# Mutating a nanobody against a BrnT family toxin

The target was a BrnT family toxin from Pseudomonas.

Target sequence: MLIIYCGYDNRIRITYDPAKDACNVEERGLPFALVRDFEWSTALILEDDRFGYGKCRYRAMGYIGVRLHVVVFTPRGDAVHVISLRKANKREVKNYDQETQP

Starting nanobody, numbered sequentially: DVQLVESGGGLVQAGGSLRVSCAASGRTESIILVGWFRQAPGKEREFVAAILTFVGITYYADSVKGRFTISRDSAKNTVYLQMNSLKPEDTAVYYCAAAKAFSIRGPVYPRAYDYWGQGTQVTVSS

Backbone model:
């Protein structure tokens, strides 16, 4: 059994392209600033693609509040650079529950 | 494409302290989880501590909580395990491991890790 002590209590530093943020707000109603409240400690994180020249991308499935979301991001030093944010669909919620149940 | 090299192991008396280091090289931007495992002779490899690198969230086995601290220096691509209040039971080969994926149950399982170092011996005498 994993005994967790979370030693990180500060809000995560995030960055993003303002144009992509504006598009995400318009299309989905989800500003990228919401990722500041993303629950990383219980997230499911997988490499999203092999990077081409320049970038590594990741997909994280995890909670913002009571709702499961999907964040696509690139780590940059000690910051998370957000590329997209959406709510998880029913299939993704089921998969998350199966992968994280005791 | 990722190489991990542990260092800092050695002999220390019970109650003492030691810091082991894990230096990563190669395609390190793909690494999001770094963990420490240990294996004593005749025993299974056991989880010690892990860090989710880009957010700094840490995880500890119950047996080391409060005595060991995992930390990261992102500028040097190096993860440290500071071991205080050492006991003879802490004697083992300590292995650094790294992964490109994370889930909350994953850190404790060796199978969750994609890359492994060669290990560094820590011996705690009574």
């Amino acid at each position: 059994m994993l005994i967790i002590y979370c030693g990180y209590d500060n809000r995560i530093r995030i960055t993003y392209d303002p144009a992509k943020d504006a598009c995400n707000v318009e299309e989905r109603g989800l500003p990228f600033a919401l990722v500041r409240d993303f629950e990383w400690s219980t997230a499911l994180i997988l490499e999203d693609d092999r990077f081409g020249y320049g970038k590594c991308r990741y997909r994280a499935m995890g909670y913002i509040g009571v709702r499961l979301h999907v964040v696509v991001f690139t780590p940059r030093g000690d910051a998370v650079h957000v590329i997209s944010l959406r709510k998880a669909n029913k299939r993704e919620v089921k998969n998350y529950d199966q992968e994280t149940q005791p | 494409d990722v190489q991990l090299v542990e260092s800092g192991g050695g002999l220390v008396q019970a109650g003492g302290s030691l810091r082991v280091s894990c230096a990563a090289s190669g395609r390190t931007e793909s690494i999001i989880l770094v963990g420490w495992f240990r294996q004593a002779p005749g025993k299974e490899r056991e989880f010690v501590a892990a860090i989710l690198t880009f957010v700094g969230i840490t995880y500890y086995a119950d047996s080391v909580k409060g005595r060991f601290t995992i930390s990261r220096d992102s500028a040097k691509n190096t993860v440290y395990l500071q071991m205080n209040s050492l006991k003879p039971e802490d004697t083992a080969v300590y292995y650094c491991a790294a992964a490109k994926a994370f889930s909350i149950r994953g850190p404790v399982y060796p199978r969750a890790y994609d890359y492994w170092g060669q290990g560094t011996q820590v011996t705690v005498s009574s």

Nothing was tested in the laboratory; all structures and effects on binding are computed predictions.

## Round 1: R to L at position 27, I to L at position 32

These CDR1 mutations were predicted to weaken binding greatly, and the starting design remained the template. Binder R27 had formed a salt bridge with target E47, while I32 lay against target I45 and Y58. Leucine removed one residue's charge and moved the other's branch point, but the variant could not be placed reliably, leaving the cause open.

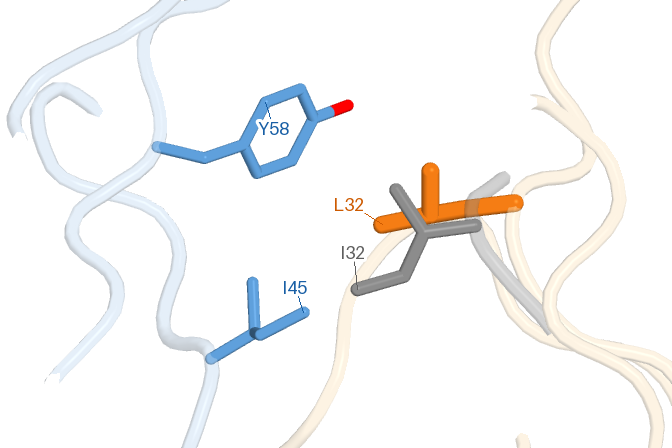
I to L at position 32 near target I45 and Y58, with the old side chain gray, the new orange and target residues blue. Here and below, any dashes link polar atoms that lie close in one sampled model; the text follows the consensus of the predictions, so the two can differ.

## Round 2: V to P at position 55, S to D at position 103, R to Q at position 105

Predicted affinity fell sharply, and no dependable complex emerged. Binder V55 in CDR2 had rested on target I12 and W40; in CDR3, S103 had grazed target A43 and L44, and R105 had met target P102. Proline's rigidity or the altered charge may have been responsible.

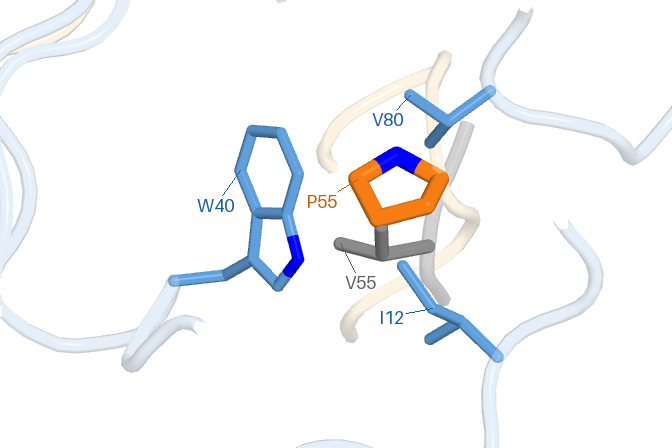
V to P at position 55, with target I12, W40 and V80.

## Round 3: K to R at position 100, I to L at position 104, R to G at position 105

This CDR3 variant came out behind in the prediction. Binder R100 gained a salt bridge to target E47, which lysine had only brushed. However, L104 loosened the contact with target T42, and G105 lost that with target P102. The lost packing perhaps outweighed the new charge pair.

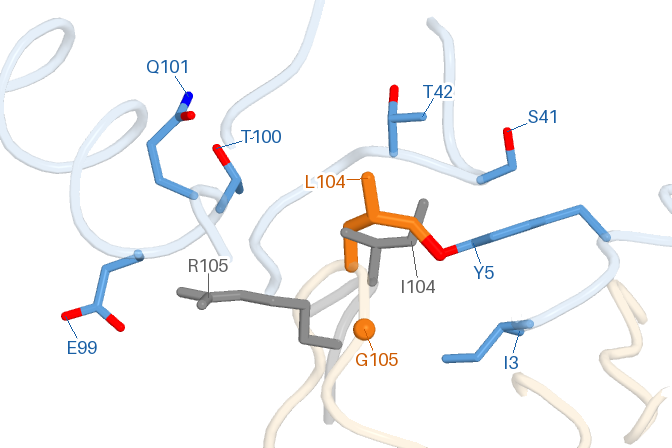
I to L at position 104 and R to G at position 105, with target I3, T42 and Q101.

## Round 4: I to V at position 31, I to G at position 57

A large predicted loss followed, with the binding orientation uncertain. Binder I31 in CDR1 had only skimmed target Y58, whereas I57 in CDR2 had nestled against target Y8, W40 and S41. Removing that hydrophobic side chain was the likelier cause, though it was not tested alone.

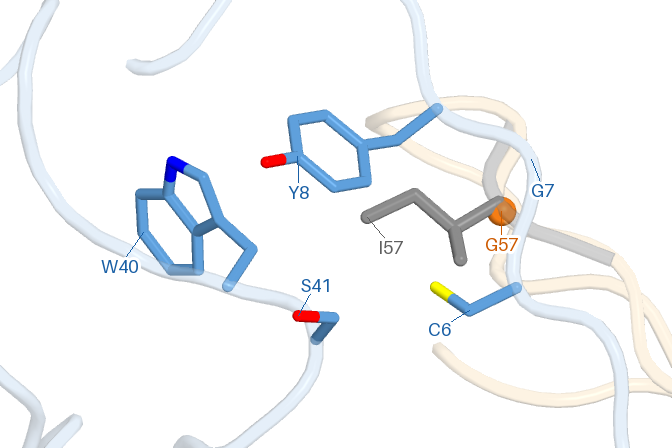
I to G at position 57, with target Y8, W40 and S41.

## Round 5: S to K at position 30, T to S at position 58, F to M at position 102

Together these were predicted to weaken binding. Binder K30 added a salt bridge to target E47, but S58 lost threonine's hydrogen bond to the target G7 backbone. M102 kept its contacts with target I45 while losing the ring's packing on target S41 and A43. Binder E29 and R72 also lost polar links to target Y58 and D78, respectively, so the cost may have been widely spread.

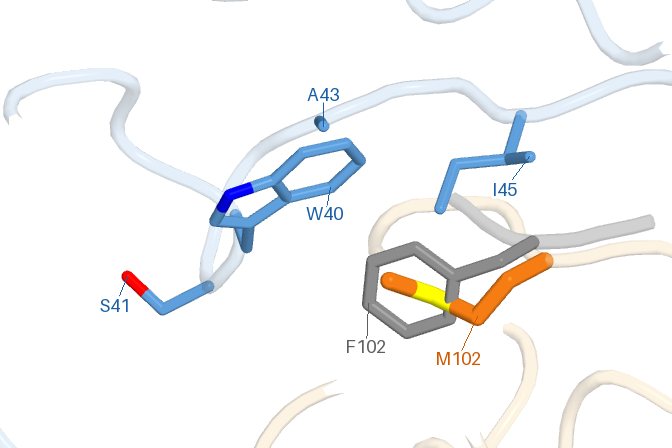
F to M at position 102, with target S41, A43 and I45.

## Round 6: F to W at position 54, F to Y at position 102

Both aromatic exchanges together were predicted to be tolerated, leaving the template unchanged. Binder F54 in CDR2 had covered target W40, I45, F73, P75 and V80; tryptophan engaged just target Y58 and P75. Binder Y102 kept its packing and added a hydrogen bond to the target S41 backbone, as did R105 to that of target T100. Gains and losses may have cancelled.

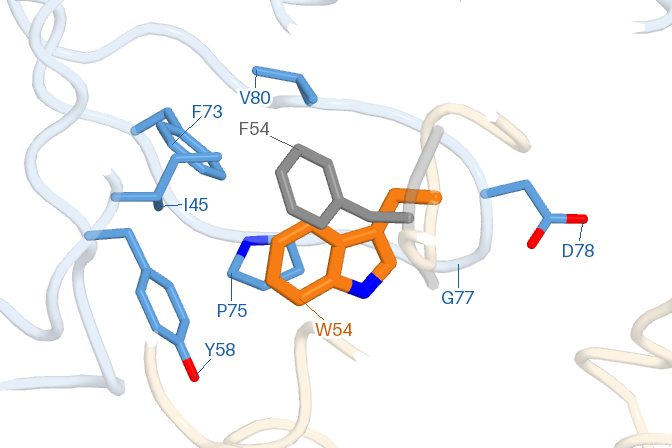
F to W at position 54, with target Y58, F73 and P75.

## Round 7: S to R at position 30, F to P at position 102

The pair was predicted to be severely damaging and yielded no trustworthy complex. Binder S30 had made a backbone hydrogen bond to target Y58, and F102 had paired backbone to backbone with target I45. Proline lacks both an amide hydrogen and an aromatic ring, making it the stronger suspect.

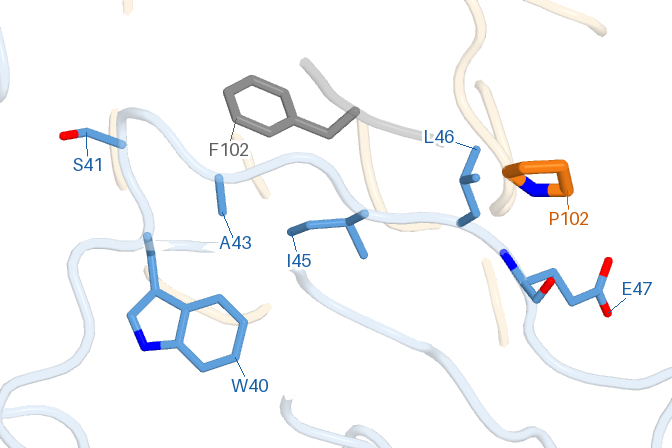
F to P at position 102, overlaid on the earlier design's pose, with target S41, A43 and I45.

## Round 8: L to Q at position 52, G to A at position 56, K to L at position 100

Predicted affinity decreased steeply, and the variant's placement was doubtful. Binder G56 and K100 had made little contact, but L52 in CDR2 had leaned on target W40 and I45. A polar amide plausibly suited that hydrophobic surface poorly.

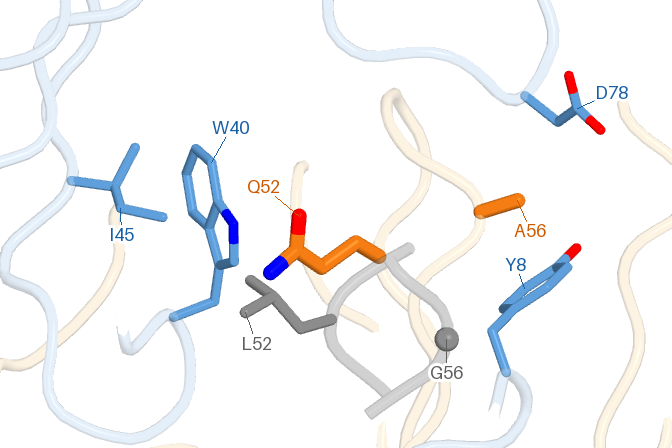
L to Q at position 52 and G to A at position 56, with target W40, I45 and D78.

## Round 9: E to L at position 29, Y to W at position 59

Predicted binding hardly changed, and the template was kept. Binder L29 preserved the packing on target C56 and the backbone hydrogen bond to target Y58, suggesting that glutamate's charge was dispensable. In CDR2, W59 only grazed target I4, against which tyrosine had packed.

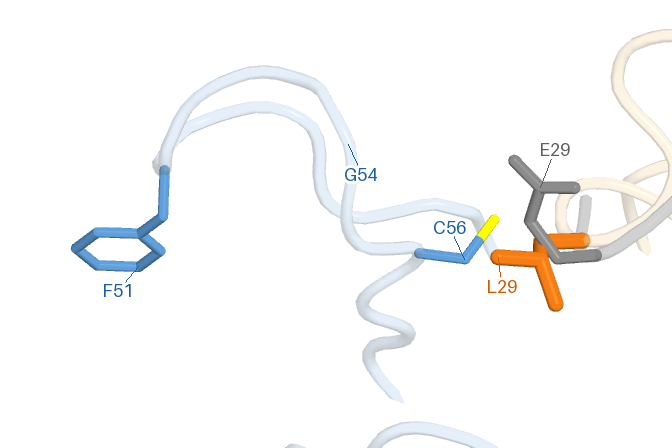
E to L at position 29, with target F51, G54 and C56.

## Round 10: F to Y at position 54, I to K at position 104

This variant came out ahead in the prediction and became the template. Of phenylalanine's packing partners, binder Y54 retained only target P75, while K104 met target T42 as isoleucine had. Binder I31 gained a backbone hydrogen bond to target Y58. With less packing at position 54, the contacts did not fully explain the gain.

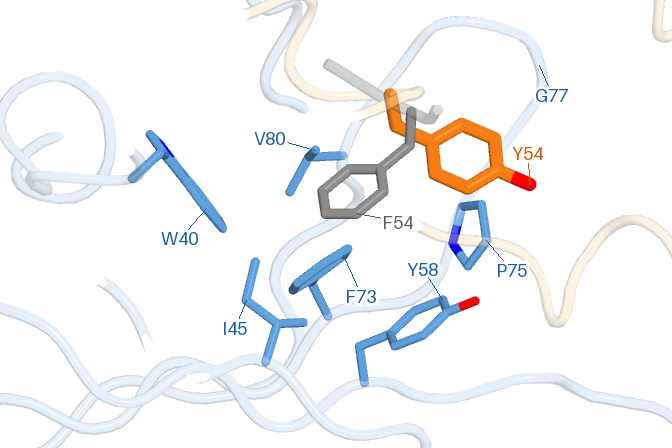
F to Y at position 54, with target W40, F73 and P75.

## Round 11: L to M at position 52, V to I at position 55, A to S at position 101

Predicted affinity increased, and all three mutations entered the template. Binder I55 kept valine's partners, target I12 and W40, perhaps filling that hydrophobic site better, and S101 in CDR3 settled against target L46, which alanine had merely brushed. Meanwhile, M52 loosened its contact with target I45, and F102 lost target A43. No single mutation could be credited.

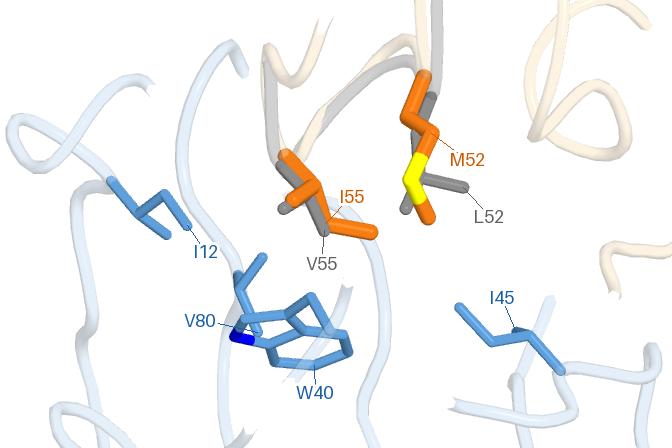
V to I at position 55 and L to M at position 52, with target I12, W40 and I45.

## Round 12: I to V at position 32, M to K at position 52, R to K at position 105

The result was a heavy predicted loss, without a credible structure. Valine shortened the binder side chain facing target I45 and Y58, and K52 brought charge near target W40 and I45. K105 replaced an arginine that had hydrogen-bonded to the backbone of target T100 and Q101. Any of these could have contributed.

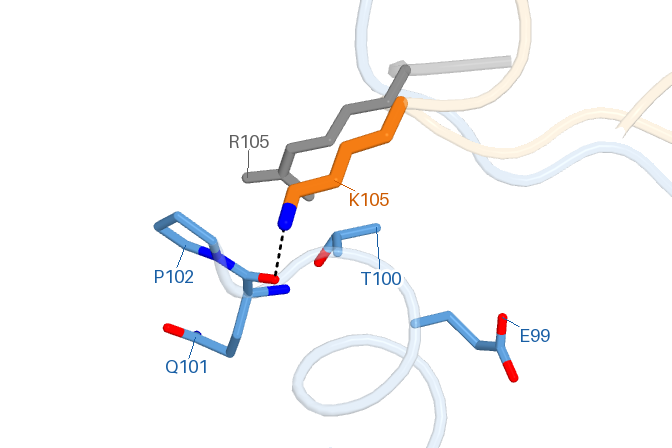
R to K at position 105, with target T100, Q101 and P102.

## Round 13: T to I at position 58, S to T at position 101

These mutations were predicted to be tolerated but were not adopted. Binder T58 had been only lightly engaged in this template, and I58 formed a main-chain hydrogen bond with target C6, which requires no hydroxyl. Binder T101 preserved the contact with target L46.

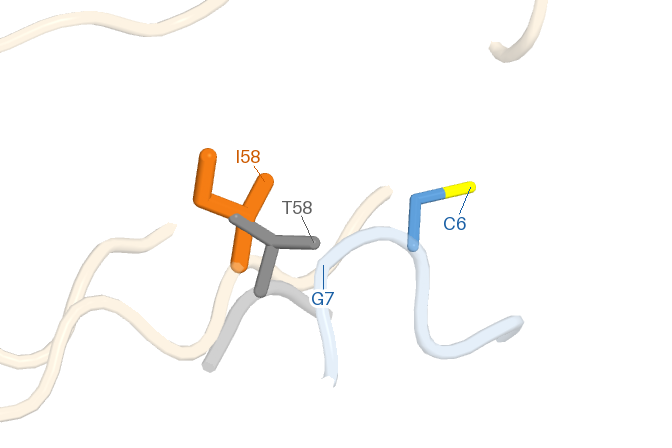
T to I at position 58, with target C6 and G7.

## Round 14: S to A at position 30, Y to Q at position 54

This design fell far behind in the prediction, and its orientation was unresolved. Alanine could in principle keep binder S30's backbone bond to target Y58, whereas glutamine removed the ring resting on target P75. Since F, W and Y had all appeared in designs that held up, position 54 probably favored an aromatic residue.

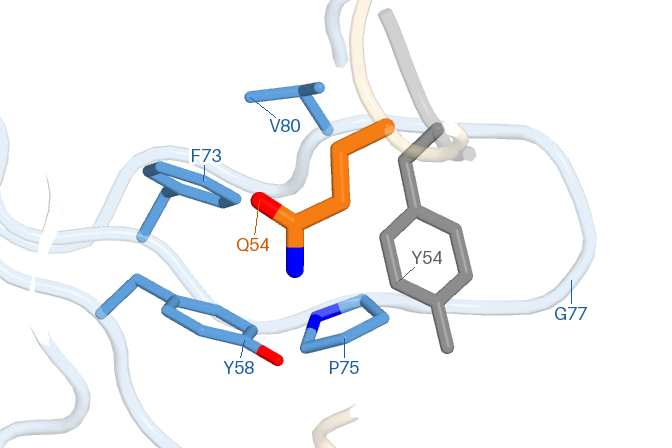
Y to Q at position 54, overlaid on the earlier design's pose, with target F73, P75 and V80.

## Round 15: S to R at position 30, G to H at position 56

This pair was predicted to strengthen binding and was carried forward. Binder R30 kept the backbone bond to target Y58 and took over R27's salt bridge with target E47. Where glycine had made no lasting contact, H56 lay against target R11 and hydrogen-bonded to target D78, which binder Y54 and S74 now also met. R30's presence here pointed further toward proline as the problem in round 7.

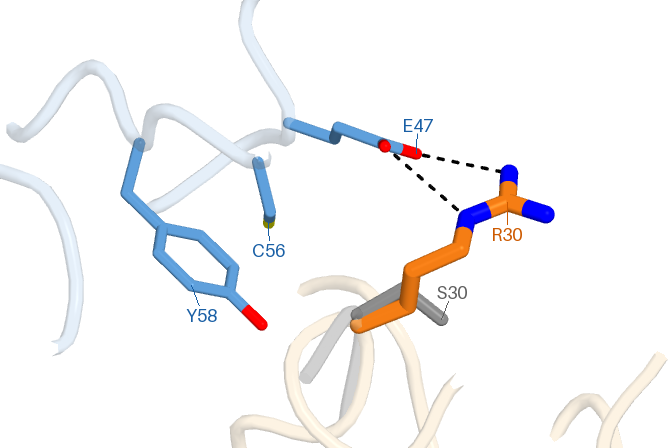
S to R at position 30, with target E47, C56 and Y58.

## Round 16: Y to W at position 59, S to G at position 101

Predicted affinity dropped markedly, so the template stood. Binder W59 lost tyrosine's packing on target I4 and C6, and G101 lost target L46, although M52 and I55 gained contacts with target I45 and V80, respectively. Tryptophan had been tolerated in round 9, so glycine's flexibility or the changed template may explain the difference.

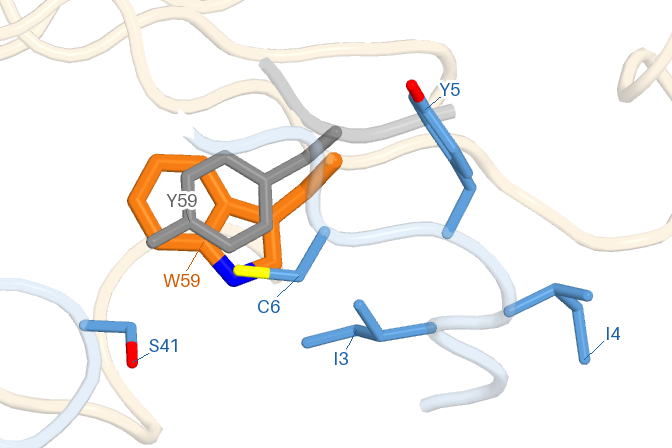
Y to W at position 59, with target I4, Y5 and C6.

## The final design

The round 15 design was best overall, with a confidently modelled interface and a large predicted gain over the start. It combined the mutations of rounds 10, 11 and 15.

Final sequence: DVQLVESGGGLVQAGGSLRVSCAASGRTERIILVGWFRQAPGKEREFVAAIMTYIHITYYADSVKGRFTISRDSAKNTVYLQMNSLKPEDTAVYYCAAAKSFSKRGPVYPRAYDYWGQGTQVTVSS

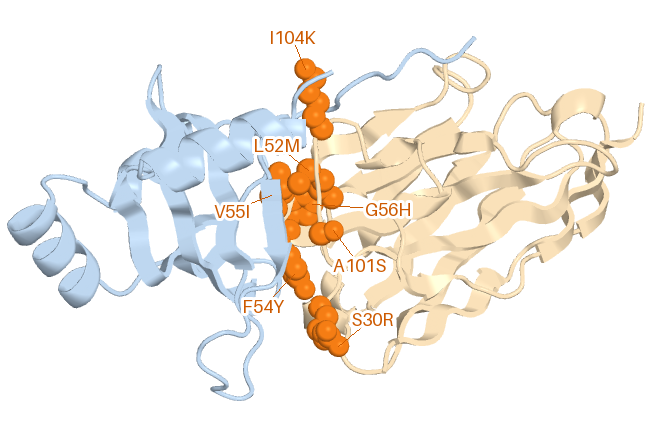
The final complex, with the target pale blue, the binder pale orange and side chains that differ from the start as orange spheres.

## What the target wanted from a binder

The predictions favored hydrophobic binder residues on the target's nonpolar surface: I32 against I45 and Y58, I55 against I12 and W40, and I57 against W40. They favored aromatic rings at binder position 54, against target P75, and at 102, whose backbone paired with target I45. Binder S101 or T101 suited target L46, while Y59 and R105 met target I4 and P102, respectively.

Among polar contacts, the predictions favored binder arginine at 27 or 30 for target E47, H56 and framework R72 for target D78, and CDR1 backbone bonds to target Y58. Adding a salt bridge did not by itself ensure a predicted gain.

Variants with proline at binder position 55 or 102, glycine at 57, 101 or 105, glutamine or lysine at 52, or a replacement for I32 all fared worse in prediction. Because every round combined mutations, these preferences remained inferences.